Nanobody variants against a cyanobacterial winged helix-turn-helix protein

The target is a winged helix-turn-helix domain-containing protein from Cyanophyceae.

Target sequence: MAGVYKIEISESEAKLKELLRKEKTGSGKERIQVLYLLKTKKAKTVTEAAEMLGRNRVTVQDWLGKYRQGGLEKLLSKKVSTGRPRKVPQWAEKALEKR

Starting nanobody, numbered sequentially rather than by an antibody scheme: QVQLVESGGGVVQPGRSLRLSCAASGFTFSLWAMGWYRQAPGKQRELVASIGNILGLTNYADSVKGRFTISRDNSKNTMYLQMNSLKPEDTAVYYCAKVRNRYTGEATYWGQGTQVTVSS

Structure prediction before any mutation:
Amino acid sequence: MAGVYKIEISESEAKLKELLRKEKTGSGKERIQVLYLLKTKKAKTVTEAAEMLGRNRVTVQDWLGKYRQGGLEKLLSKKVSTGRPRKVPQWAEKALEKR
Amino acid sequence: QVQLVESGGGVVQPGRSLRLSCAASGFTFSLWAMGWYRQAPGKQRELVASIGNILGLTNYADSVKGRFTISRDNSKNTMYLQMNSLKPEDTAVYYCAKVRNRYTGEATYWGQGTQVTVSS
């Protein structure tokens, strides 16, 4: 079986719970919550974690990419509202199909 | 195996209140975002309120803010919708759901619905 992609999450479960309590933004809470669900194995996959939050899988994958690149600092950095569109894969566009 | 069972619907006069309940089973209720949807005759089903999983964050449609309150009791695997100051436009079938995508309004499972009718 191709391995379930493993993300090394360096923070402890207790630390992630503390961060969840302290984070003031809904988006920041969601991003930390993904780490918590995966760290505790309450979510077994990125897809499952995304569904638990009611979020698109690609969005959560982007968050995990940022975490792998630069830890919590990168994950939680606020984006500035200046260039706006993100290209999503075509398969994700079909899943996001809307009017 | 997922089961969502709504109750508490009925016929009431404008200005009155109802409390809907959703009994959930077959999954770890506390881990999942949940929501109430409604569908009025001839209209698309719409998300009325949602409540987050672990942290309990809530969100409401503009048409019900200040009148409806969503809550959950994870020890009883039950979600509630307190509907106050009911108006005729609140008439609809109300559905409990596991929410998959808050942008599209997609849900993974729906209950069978409970009818709410607000009529004088």

Every structure and binding outcome here is a computed prediction; none has been measured.

Step 1. Q: What does N53P do in the binder's CDR2? A: It is predicted to be helpful, and this variant becomes the incumbent, the best design so far and the base for further mutations. Asparagine hydrogen-bonds to target Q33. Proline bonds to Q33 through the backbone and also rests against target M52 and L53, a nonpolar patch that probably suits its ring.

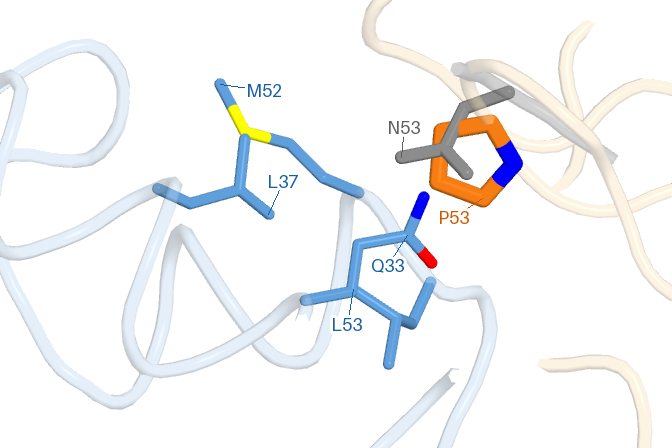
N53P beside target Q33, L37, M52 and L53, with the old side chain gray, the new one orange and target residues blue. Dashes in these pictures mark polar contacts in a single prediction; the text goes by what most predictions agree on, which may be fewer bonds.

Step 2. Q: How does a long, flexible side chain fare there, with P53M? A: The predicted loss is large, and proline stays. Methionine touches target Q33, L37, M52 and L53, but the backbone hydrogen bond goes, the pose shifts, and binder I54 leaves target Y36. Its bulk may be accommodated at its neighbor's expense.

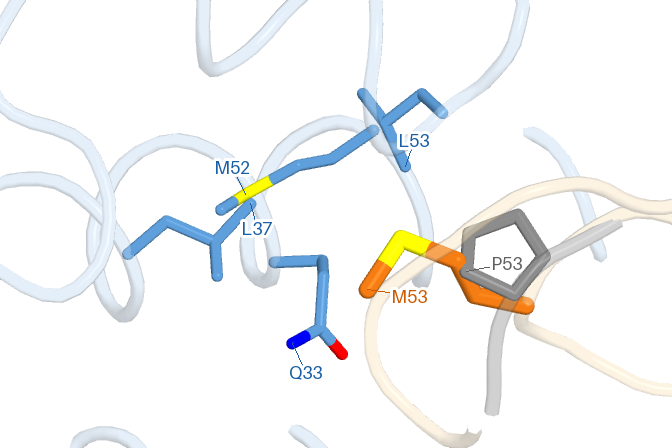
P53M near target Q33, L37, M52 and L53, with the old binder overlaid on the new pose.

Step 3. Q: Does moving a methyl branch, as I54L does, matter? A: Yes, it brings a predicted gain and is carried forward. Isoleucine lies against target Q33 and Y36, whereas leucine, in a shifted pose, keeps only Y36. These contacts do not explain the improvement.

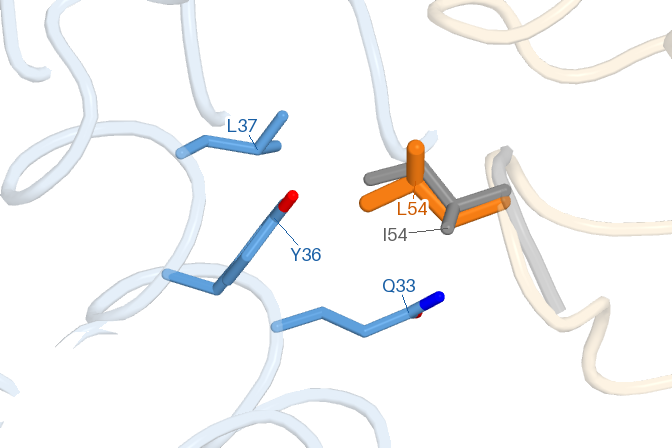
I54L near target Q33, Y36 and L37, with the old binder overlaid on the new pose.

Step 4. Q: What happens when R100L removes a charge from CDR3? A: The mutation is predicted to be harmful, so the incumbent stands. Arginine only grazes target E51, G54 and R55 in this model, and leucine is just as peripheral, brushing these and A50. The binder shifts, bringing its A33 against target L53, but no clear cause for the loss emerges.

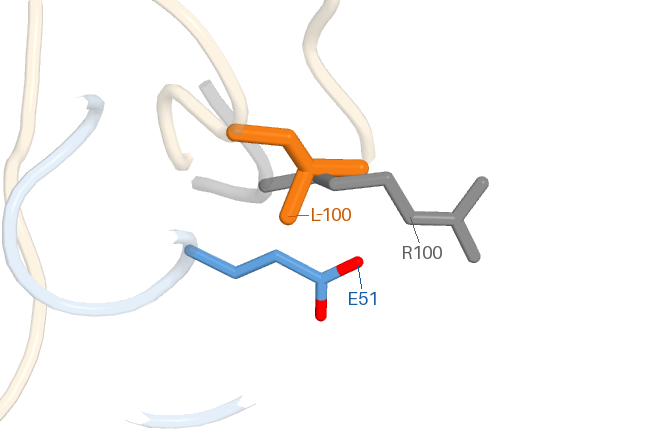
R100L beside target E51.

Step 5. Q: And a small polar residue in the same place, R100S? A: It is predicted to be harmless, though no better, and arginine remains. The pose moves again, and serine skims the same target residues as leucine did. Since both mutations remove the charge, charge alone is unlikely to explain leucine's result.

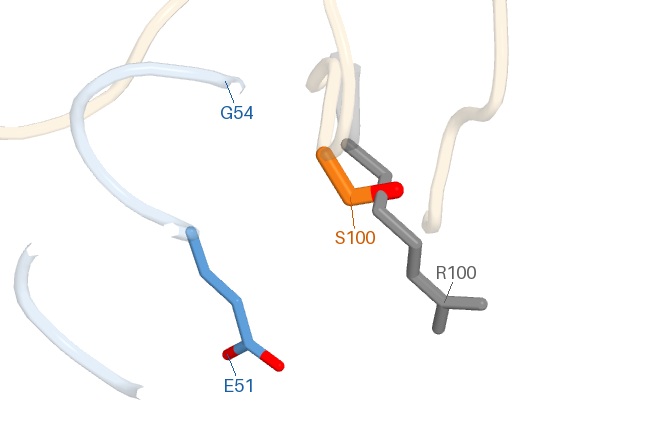
R100S beside target E51 and G54.

Step 6. Q: Back in CDR2, what comes of P53L? A: A predicted loss, which leaves the incumbent in place. Leucine preserves the backbone hydrogen bond to target Q33 and the contact with target L53, but trades M52 for packing against Q33 and L37. The pose shifts, and binder L55 meets target K29. As with methionine, a larger side chain seems to fit less well than proline.

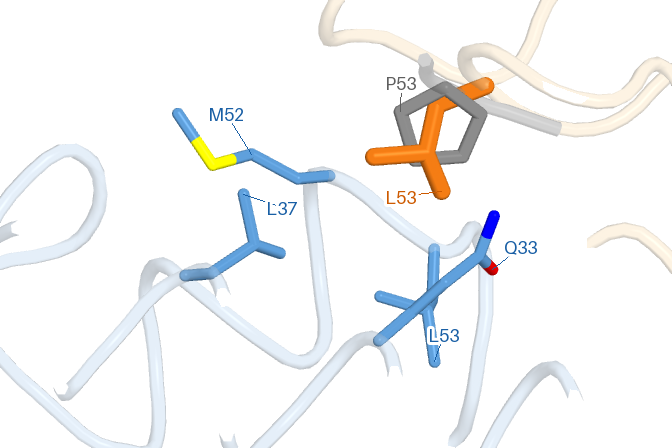
P53L among target Q33, L37, M52 and L53.

Step 7. Q: What does lengthening a CDR1 side chain with A33M do? A: It is predicted to be helpful and joins the incumbent. The backbone-to-backbone hydrogen bond with target M52 persists, and methionine now reaches target L53 and G54, plausibly covering surface at the helix end that alanine cannot. As the pose adjusts, binder W32, L54 and L55 gain contact with target E48, Q33 and K29 respectively, while binder R102 stops packing against target G54. The benefit may therefore be spread across the interface.

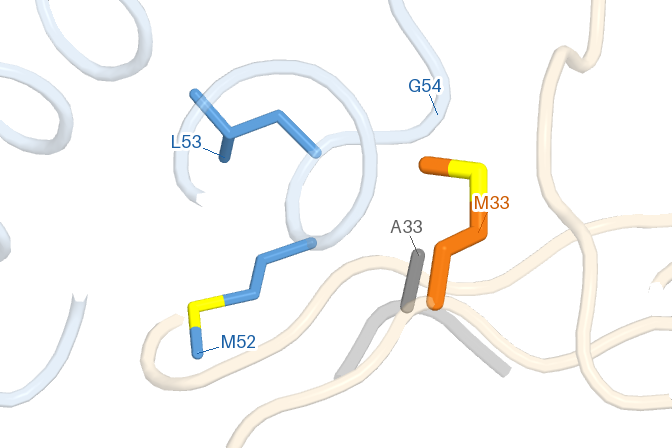
A33M beside target M52, L53 and G54.

Step 8. Q: With binder M33 in place, how does P53L fare? A: It is again predicted to be harmful and is dropped. Leucine keeps proline's contacts with target M52 and L53 and adds Q33 and L37. However, binder L54 loses those very residues, and binder L55 leaves target K29. All the replacements for proline suggest that its compactness or rigidity helps set this loop.

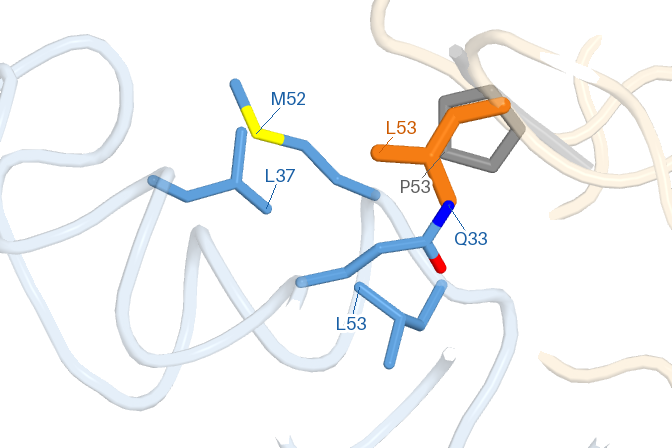
P53L with target Q33, L37, M52 and L53.

Step 9. Q: Binder Y103 in CDR3 faces target R55, so what follows from Y103D? A: Predicted binding is about the same, and tyrosine stays. Tyrosine hydrogen-bonds to R55 and lies against it, whereas aspartate forms a salt bridge. The charge pair may simply repay what is lost with the ring.

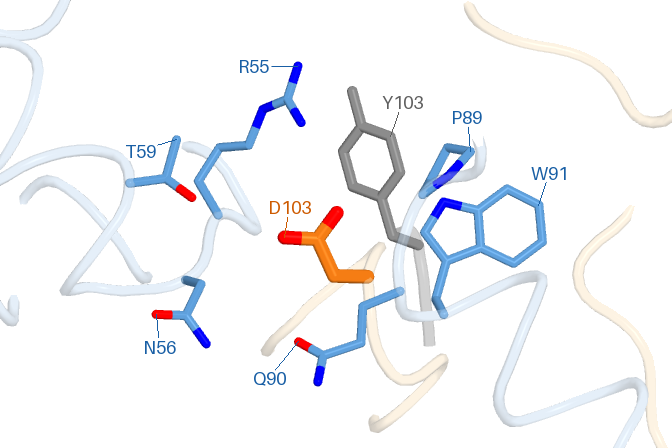
Y103D with target residues including R55, N56 and T59, the old binder overlaid on the new pose.

Step 10. Q: What if L54S makes this CDR2 position small and polar? A: The result is a large predicted loss, and leucine is retained. In the incumbent it nestles against target Q33, Y36 and L37, while serine scarcely reaches Q33. Binder L55 also loses contact with Q33. Nonpolar bulk against this helix face appears important.

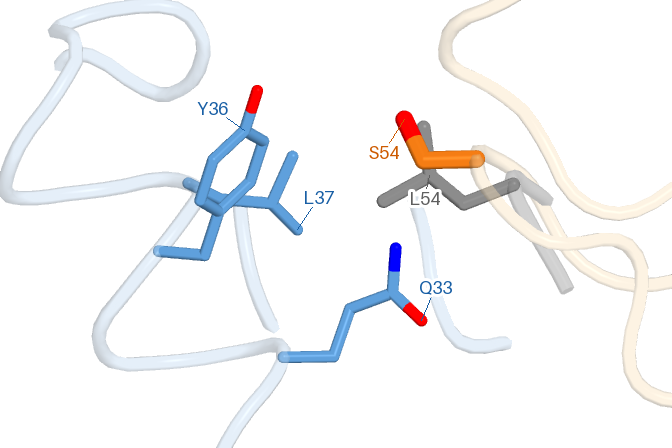
L54S facing target Q33, Y36 and L37.

Step 11. Q: What about an aromatic ring there, with L54Y? A: This is predicted to be harmful too, though less severely, and the incumbent holds. Tyrosine keeps target Y36 but gives up Q33 and L37, and binder L55 again parts from Q33. Shape probably matters along with size, since a flat ring cannot settle as a branched chain does.

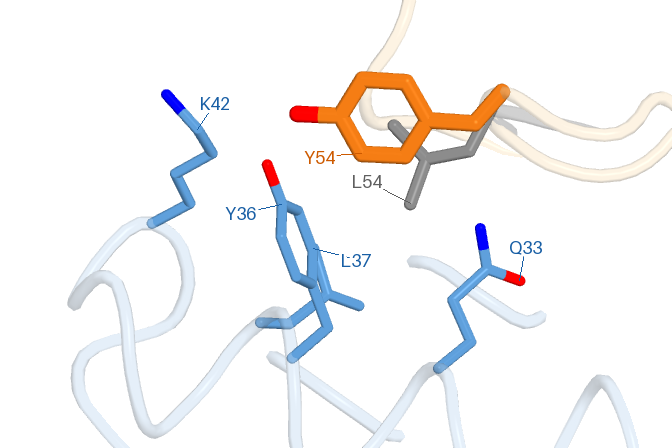
L54Y near target Q33, Y36, L37 and K42.

Step 12. Q: What is the effect of removing a hydroxyl with Y103F? A: The mutation is predicted to be harmless, with no gain, and is not adopted. Phenylalanine still leans on target R55 but cannot hydrogen-bond to it, which suggests that tyrosine's bond contributes little while the ring is present.

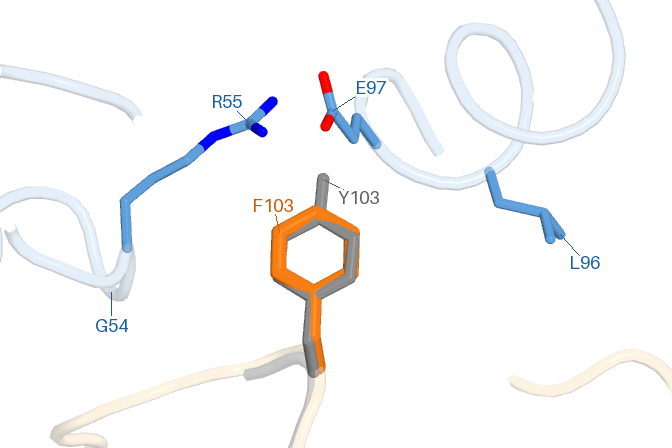
Y103F with target G54, R55, L96 and E97.

Step 13. Q: How does exchanging aromatic residues in CDR1, with W32Y, turn out? A: It gives a predicted loss, so tryptophan stays. Tryptophan spans target E48, E51 and M52, whereas the smaller tyrosine misses E48. The salt bridge that binder R100 makes with target E51 in this incumbent also disappears. The broader ring may help hold both loops against the helix.

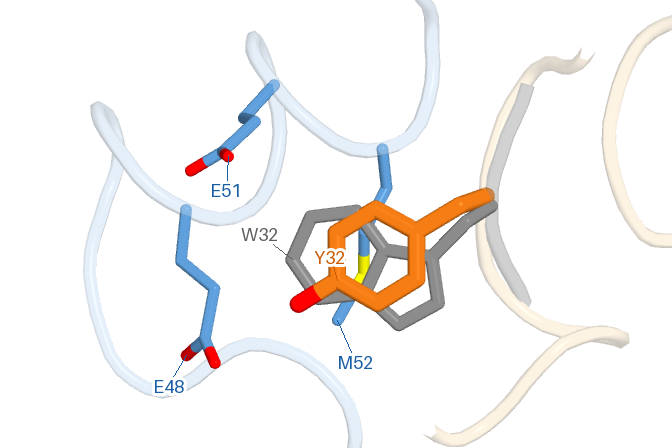
W32Y against target E48, E51 and M52.

Step 14. Q: What does adding a charge to CDR3 with N101K do? A: It is predicted to be harmful and is set aside. Asparagine only brushes target G54, R55 and N56, and lysine only G54 and N56. Such faint contacts explain little, although repulsion from the positive target R55 is possible.

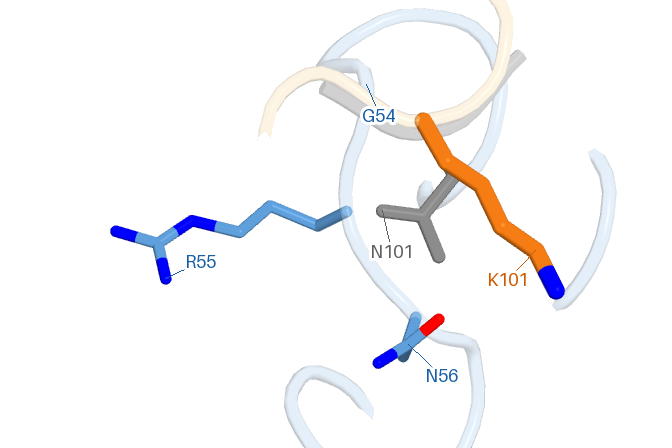
N101K near target G54, R55 and N56.

Step 15. Q: How does shortening a CDR2 side chain with L55V play out? A: A predicted gain makes this the new incumbent. Leucine contacts target L20, K29 and Q33. Valine packs only against L20, but its backbone now hydrogen-bonds to Q33. The shorter side chain may let the loop sit where that bond can form.

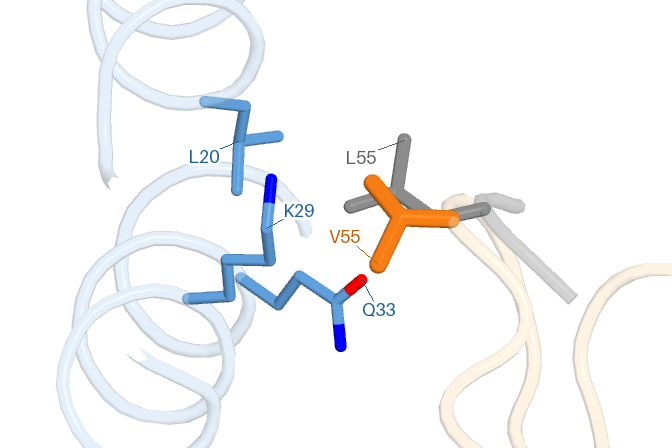
L55V beside target L20, K29 and Q33.

Step 16. Q: Further along CDR2, what does L57Y bring? A: It is predicted to be very harmful, and leucine remains. Both side chains touch target G26 and K29, so the contact changes lie elsewhere. Binder P53 gains a backbone hydrogen bond to target Q33, but binder V55 loses its own, binder L54 leaves Q33, and binder W32 leaves target E48. The larger ring may nudge the rest of the interface out of place.

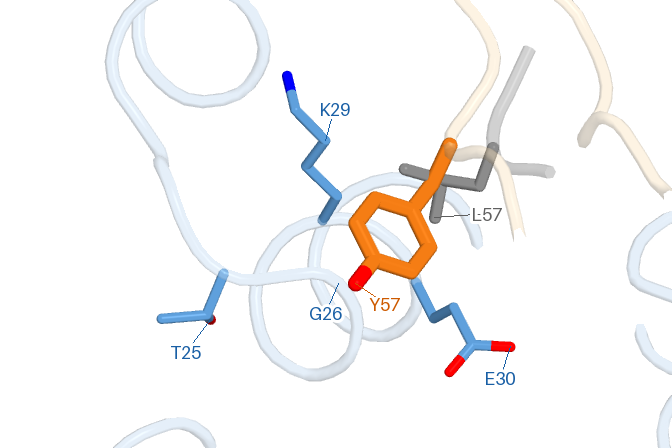
L57Y near target T25, G26, K29 and E30.

Step 17. Q: With binder V55 present, how does Y103D compare? A: The prediction is again essentially unchanged, and the incumbent keeps tyrosine. A salt bridge to target R55 replaces the hydrogen bond and ring contact, apparently an even trade in this setting too.

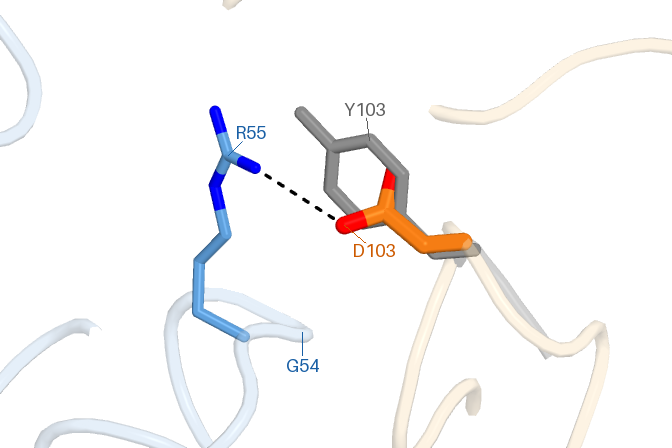
Y103D beside target G54 and R55.

The best design in the series carries A33M+N53P+I54L+L55V, a large predicted gain over the start, and its interface is modelled with confidence.

Final sequence: QVQLVESGGGVVQPGRSLRLSCAASGFTFSLWMMGWYRQAPGKQRELVASIGPLVGLTNYADSVKGRFTISRDNSKNTMYLQMNSLKPEDTAVYYCAKVRNRYTGEATYWGQGTQVTVSS

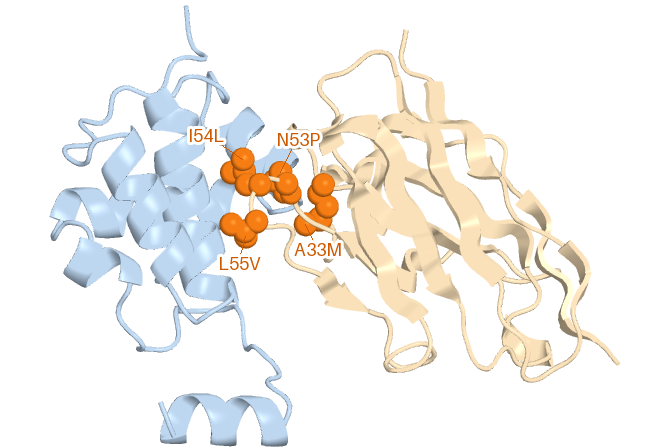
The final complex, with the target pale blue, the binder pale orange and the side chains that differ from the start as orange spheres.

What, then, does this target want from a binder? The predictions favor closely fitted nonpolar side chains on its helices, supported by backbone hydrogen bonds. In CDR1, they favor a broad tryptophan at 32 across target E48, E51 and M52, and methionine at 33 reaching target L53 and G54. In CDR2, they favor compact proline at 53 against target M52 and L53, leucine at 54 against target Q33, Y36 and L37, valine at 55 by target L20 with its backbone bonded to Q33, and leucine at 57 over target G26 and K29.

CDR3 looks more tolerant in places. Binder position 103 can meet target R55 with either an aromatic ring or aspartate, and position 100 accepts serine, at least in a pose where arginine makes no salt bridge. The predictions argue against leucine at binder position 100, lysine at 101, larger side chains at 53, serine at 54, and tyrosine at 32, 54 or 57. A side chain that touches more of the target can still lower predicted binding, so each mutation is best judged together with what happens to its neighbors.